User: The target is the PilT protein domain protein from Nonlabens.

Target sequence: MKLFIDANILIDILTERKPFYNSATAFVTFCLENNYEMVTNTLCISNTYYLGQQIIRNQNITKKKIESINSFCKVEDMTQNQLDTSFQSGFVDFEDALHNACAIENQCTHIITRDKKGFKKSYLKVLTPTLFLTQYDS

Starting nanobody, numbered sequentially: QVQLQESGGGLVQAGGSLRLSCAASGSINSNYVMTWYRQAPGKQREWVATMFPDGTTKYASSVEGRFTLSRDNAKNTVYLQMNSLKPEDTAVYYCNLVYRGTNYWGQGTQVTVSS

Co-folded model of the target and the binder:
């Protein structure tokens, strides 16, 4: 099982943002326990740093937290093919179209996000961390 | 790119101890997640324990208090100290390393606990 992790989940982890931090970290732990692959992209990492730095206000701490995310989450490239796909996607949010295209190109089966509405045009399975755990953690 | 070598398995009597090692070689730093799994014959693979890059550890309830993870960063090696072993701990033990999101697996090492 291969899961694309949206920036808002990474931000929740990095900034320890309540109430979302607990479900996001439980999701990551569950994926590791079951050997599920987690993927994001350089755009999500950039957004995570930008917003995380506004809260943490310490570059070294923010960078170390990014390194910790990269230990368990593969960071994929943004490509011209993903951009081309996104123009044809019908997504309202163009950034979400780019993430969806990246997930497809990397053979992900799921997108994990708190913004399910942004991905309603995706034919991948779109779940929050809590919904994923409810469905797969029995 | 990264290769894992398990060692330290063997035959031990119930109540005994073993220490498993998982040594990583190749182009790697200490920013990895290391997990031990085990599989008994005819059973599904079972999660045993995980060590995160910051040294935080988590254990399955069946082994908590008996098994301890540790590591030597200079050698890129993680250890599983298994104490108070039970016949139910008999399995092939696999180390898994997640590095930059990529999974690497050892070949497995047999642990047999006799009563």

Reply: Every structure and effect described here is a computed prediction, with no binding measurements behind it.

User: What does F52->K in the binder's CDR2 do?

Reply: This mutant is predicted to bind far more weakly. F52 rests against target L32, whereas with lysine the binder cannot be placed reliably. A charged group is probably a poor replacement for a ring beside that leucine. The starting sequence remains the working design.

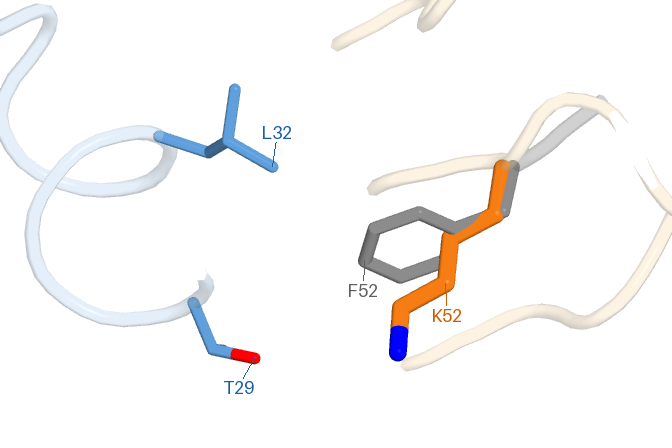
F52->K overlaid on the earlier pose, with the old side chain gray, the new one orange, and target T29 and L32 blue. Only one of the repeated predictions is pictured each time, with dashes for its possible hydrogen bonds; the text follows the consensus of the predictions, so the two can differ.

User: What about V33->I in CDR1 together with F52->W?

Reply: Predicted binding is essentially unchanged, so neither is kept. Both positions still touch target L32, binder V98 joins them, and I33 also reaches target S71 and F72. This larger hydrophobic pair seems tolerated without offering an advantage.

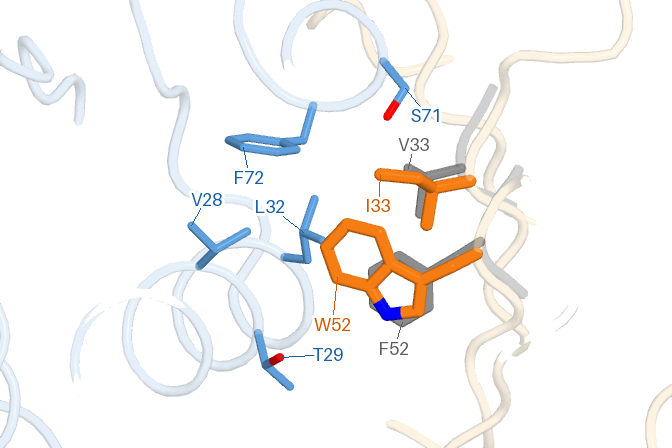
V33->I and F52->W with target V28, T29, L32, S71 and F72.

User: And T102->E in CDR3?

Reply: Affinity is expected to stay about the same. Threonine only grazes target K74, while glutamate lies against it and forms a salt bridge. The cost of taking both charges out of water may offset their attraction.

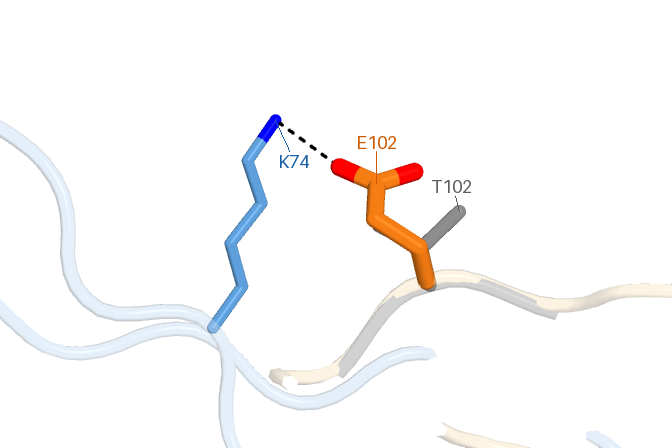
T102->E beside target K74.

User: How does T102->V compare?

Reply: It too leaves predicted binding about level. Valine makes fuller contact with target K74 than threonine does, but neither nonpolar contact nor charge pairing appears to count for much here. T102 stays.

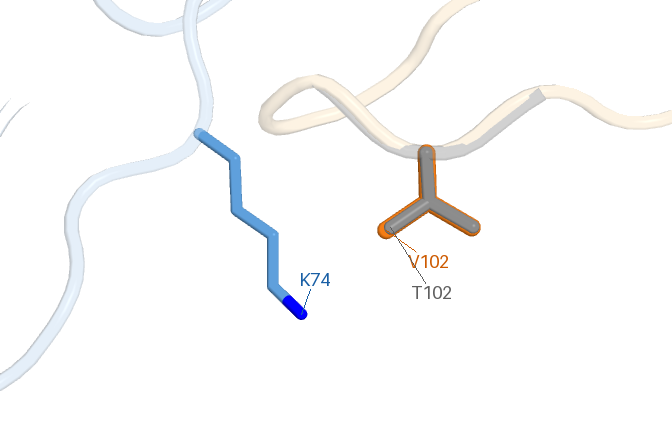
T102->V beside target K74.

User: What happens with T56->F and V98->L?

Reply: The pair is predicted to improve binding and enters the working design. V98 only brushes target L32, S71 and F72, whereas the longer leucine settles against F72. Neither residue at binder position 56 has a consistent contact, and binder N31 loses its hydrogen bond to the target's E67 backbone and its contact with S71. Better hydrophobic packing by L98 is a plausible cause, though the two substitutions are not tested separately.

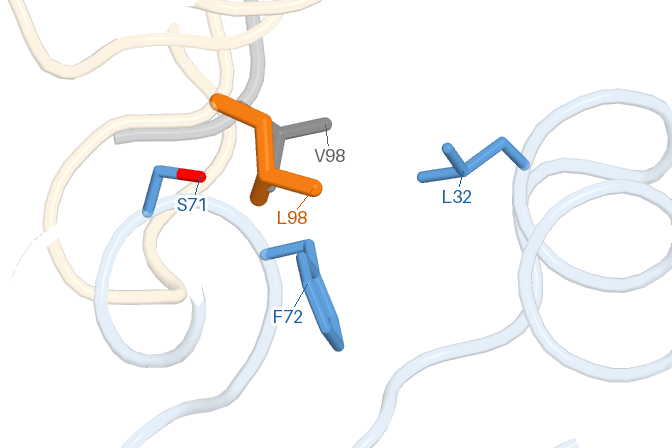
V98->L with target L32, S71 and F72.

User: What does F52->Y do?

Reply: It is expected to reduce affinity, so F52 stays. Tyrosine preserves the contact with target L32 and adds a hydrogen bond to target T29. Burying its hydroxyl may cost more than that bond returns.

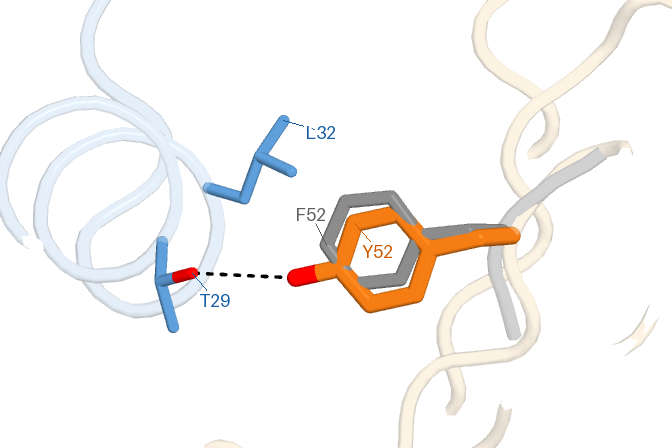
F52->Y with target T29 and L32.

User: And L98->Y?

Reply: Much weaker binding is predicted. Leucine fits against target F72, but the tyrosine mutant has no dependable bound arrangement. The space may be too tight for a rigid ring with a polar tip. L98 is retained.

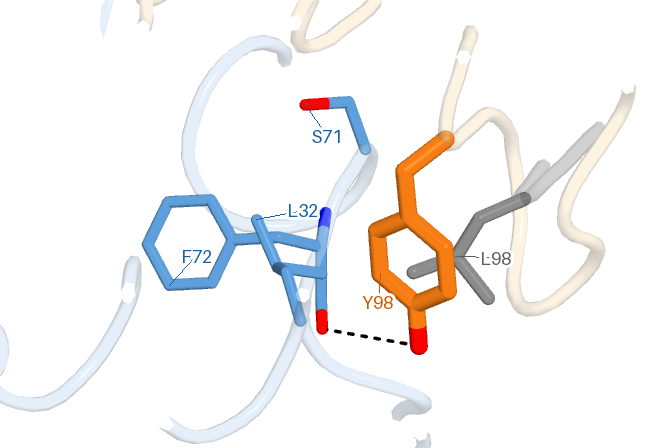
L98->Y with target L32, S71 and F72.

User: How about N96->H with G101->Y?

Reply: Together they are predicted to impair binding severely. In the working design, N96 skims target N35, and G101 forms main-chain hydrogen bonds with the backbone of target N70 and S71. The mutant yields no trustworthy complex. That close approach may need glycine's small size and flexibility, although the histidine could also contribute.

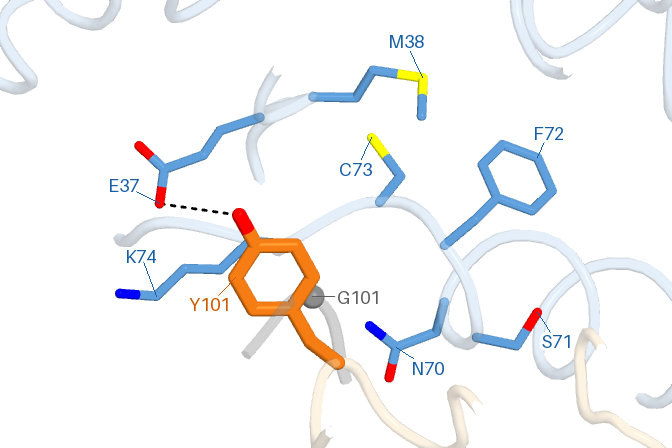
G101->Y with target E37, M38 and N70 through K74.

User: What does N29->D in CDR1 do?

Reply: No real shift in affinity is expected, and N29 stays. Neither asparagine nor aspartate holds a lasting contact with the target, so the new charge has no evident partner.

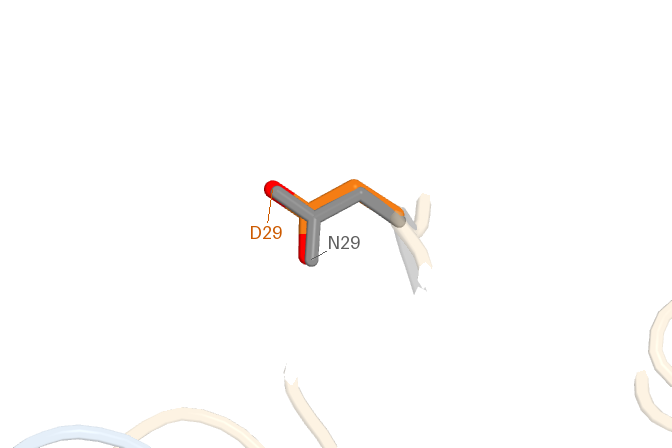
N29->D, with no target residue near enough to draw.

User: What about R100->T with G101->T?

Reply: This mutant is predicted to bind far more weakly. Both original residues pair their backbones with target N70 and S71, and with two threonines no reliable placement emerges. Side chains that branch close to the main chain may disfavor the loop shape this pairing needs.

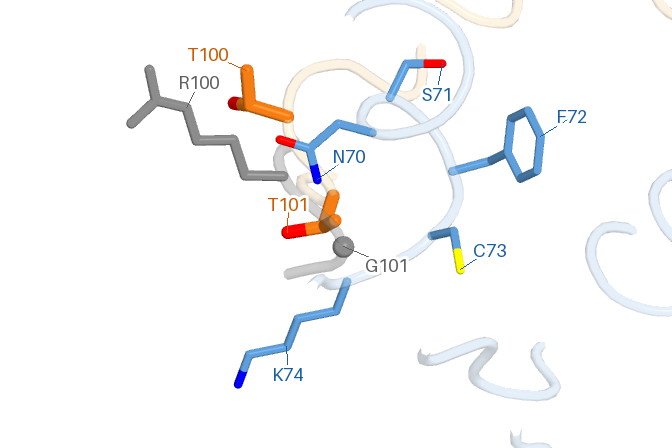
R100->T and G101->T with target N70 through K74.

User: And R100->L alone?

Reply: It is expected to reduce affinity sharply. R100 bonds to target N70 and S71 through its backbone, which leucine could also do, yet the mutant's binding position is uncertain. The contacts do not explain this, though arginine may help shape the loop. R100 stays.

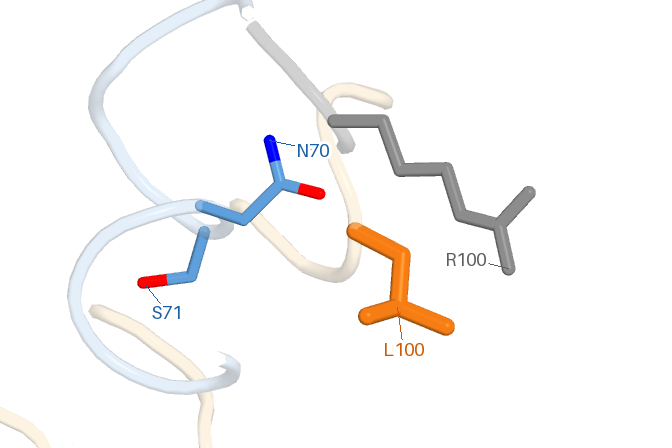
R100->L with target N70 and S71.

User: What happens with N31->M and L98->F?

Reply: The combination is predicted to impair binding greatly and is dropped. N31 lies against target E67 and L98 against target F72, but the mutant has no convincing docked structure. As with tyrosine, a ring at position 98 may be too bulky, although methionine's share is unknown.

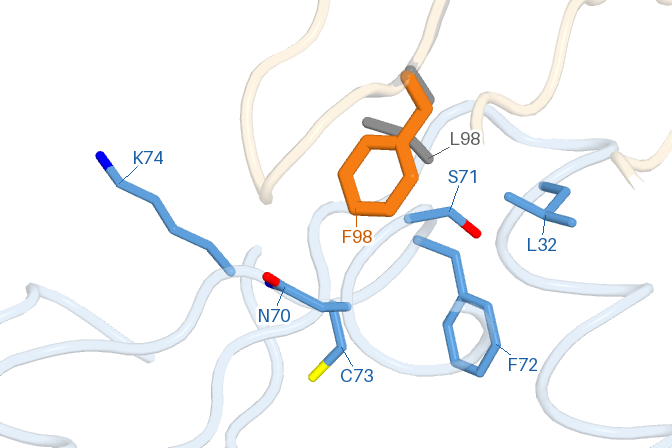
L98->F overlaid on the earlier pose, with target L32 and N70 through K74.

User: What does G55->L in CDR2 do?

Reply: This mutant is predicted to bind more tightly and becomes the working design. Glycine makes no stable contact, whereas leucine reaches target I13, K65 and S68, probably covering nonpolar surface that was left open. Nearby, binder N31 gains a backbone hydrogen bond to target S71, binder V33 shifts from target L32 to F72, and binder W47 meets target T29.

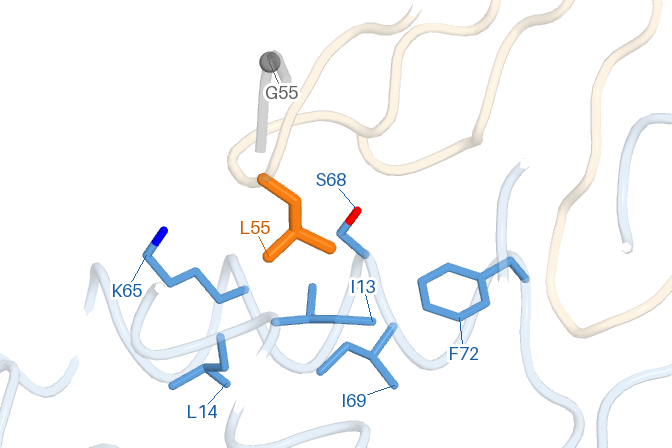
G55->L, with the old binder overlaid on the new pose, among target I13, L14, K65, S68, I69 and F72.

User: How about R100->N?

Reply: Weaker binding is predicted, so arginine remains. R100 here hydrogen-bonds to target N70 and pairs backbones with target S71, while asparagine keeps neither contact. Binder N31 also loses its bond to S71. New contacts from binder L55 to target F72 and binder K58 to target T25 apparently do not compensate.

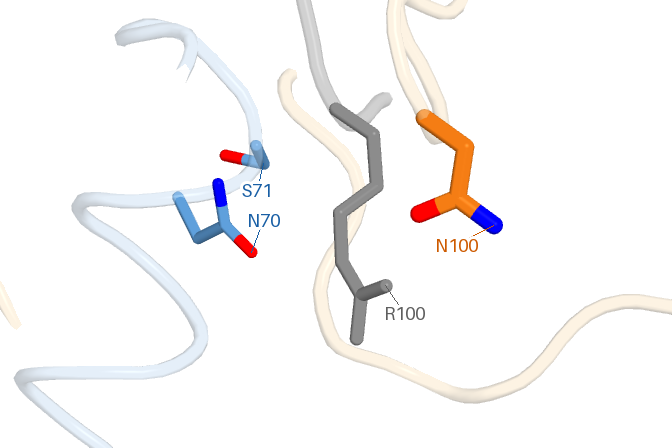
R100->N with target N70 and S71.

User: And F56->Y with R100->Y?

Reply: They are expected to reduce affinity greatly. F56 now sits against target I13, T25 and V28, and R100 bonds to target N70 and S71, but the mutant cannot be positioned with confidence. A hydroxyl may suit that largely nonpolar patch poorly, although losing R100 could be enough by itself.

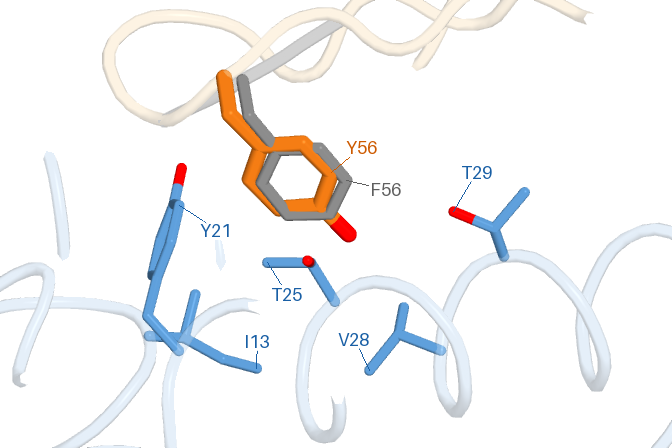
F56->Y with target I13, Y21, T25, V28 and T29.

User: What does Y99->R do?

Reply: It is expected to enhance affinity and joins the working design. Both residues only graze target S71, so the effect looks indirect. Binder V33 and L98 gain backbone hydrogen bonds to S71, binder N31 trades its bond with S71 for one to the target's K64 backbone, and binder D54 loses contact with K64. Arginine may let the loops seat more favorably.

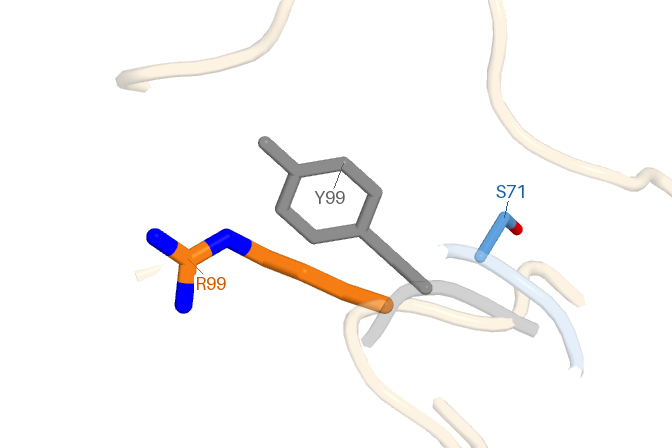
Y99->R beside target S71.

User: What does N29->D do in this working design?

Reply: Here it is predicted to impair binding and is not kept. N29 lightly touches target E67, while aspartate has no steady contact, perhaps through charge repulsion. Binder N31 switches its hydrogen bond from target K64 to E67, and the bonds from binder V33 to target S71 and binder Y37 to target L32 disappear. The earlier neutral result may reflect position 29 having no contact with E67 in that design.

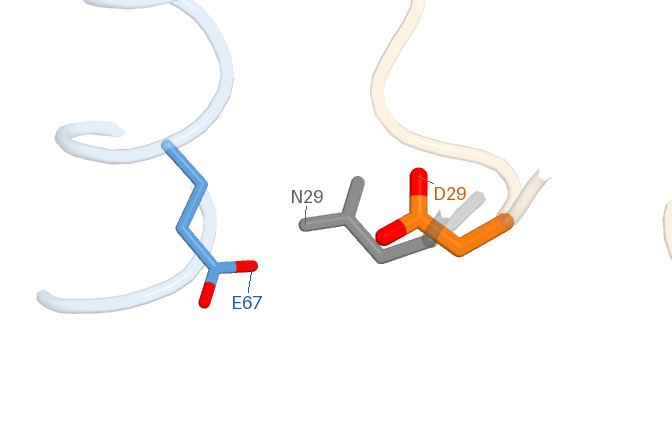
N29->D beside target E67.

User: What about F52->Y with D54->N?

Reply: The mutant is predicted to bind far more weakly, and neither substitution is adopted. Y52 keeps the contacts with target V28, L32 and F72 and adds a hydrogen bond to T29, while N54 preserves the backbone bond to target K65. Binder S30, K58 and R100 gain bonds to target E67, T25 and N70, respectively, but binder N31, V33 and Y37 lose theirs to target K64, S71 and L32. Tyrosine probably contributes, given its earlier result, while the effect of removing the charge at position 54 is not isolated.

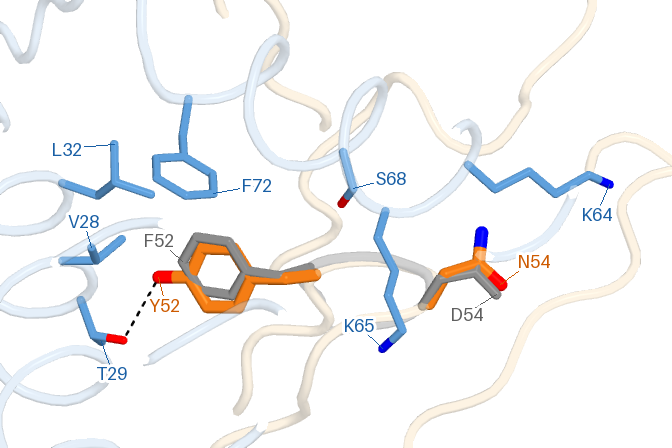
F52->Y and D54->N with target V28, T29, L32, K64, K65, S68 and F72.

User: Which design comes out best overall?

Reply: The one carrying G55->L, T56->F, V98->L and Y99->R is predicted to bind far more tightly than the start, with a confidently modelled interface.

Its sequence: QVQLQESGGGLVQAGGSLRLSCAASGSINSNYVMTWYRQAPGKQREWVATMFPDLFTKYASSVEGRFTLSRDNAKNTVYLQMNSLKPEDTAVYYCNLLRRGTNYWGQGTQVTVSS

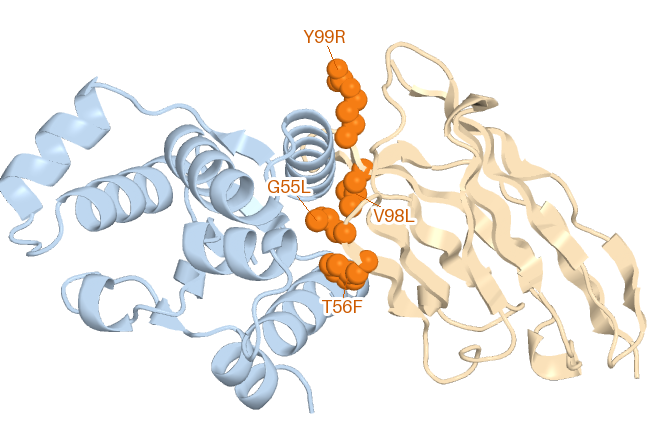
The final complex, with the target pale blue, the binder pale orange and the substituted side chains as orange spheres.

User: What does this target want from a binder?

Reply: The predictions favor hydrophobic side chains against the target's helices. That means phenylalanine at binder position 52 for target V28, L32 and F72, leucine at 98 for L32 and F72, and leucine at 55 with phenylalanine at 56 around I13.

They also favor backbone hydrogen bonds around target N70 and S71, supplied by binder R100 and G101 with V33 and L98, and apparently helped indirectly by arginine at 99. Binder N31, Y37 and N103 add hydrogen bonds to target K64, L32 and N35, respectively.

The predictions argue against lysine or tyrosine at binder position 52, aromatic rings at 98, aspartate at 29 when it nears target E67, and replacing R100 or, less certainly, G101. An added salt bridge or hydrogen bond does not by itself mean tighter predicted binding, as binder E102 and Y52 show.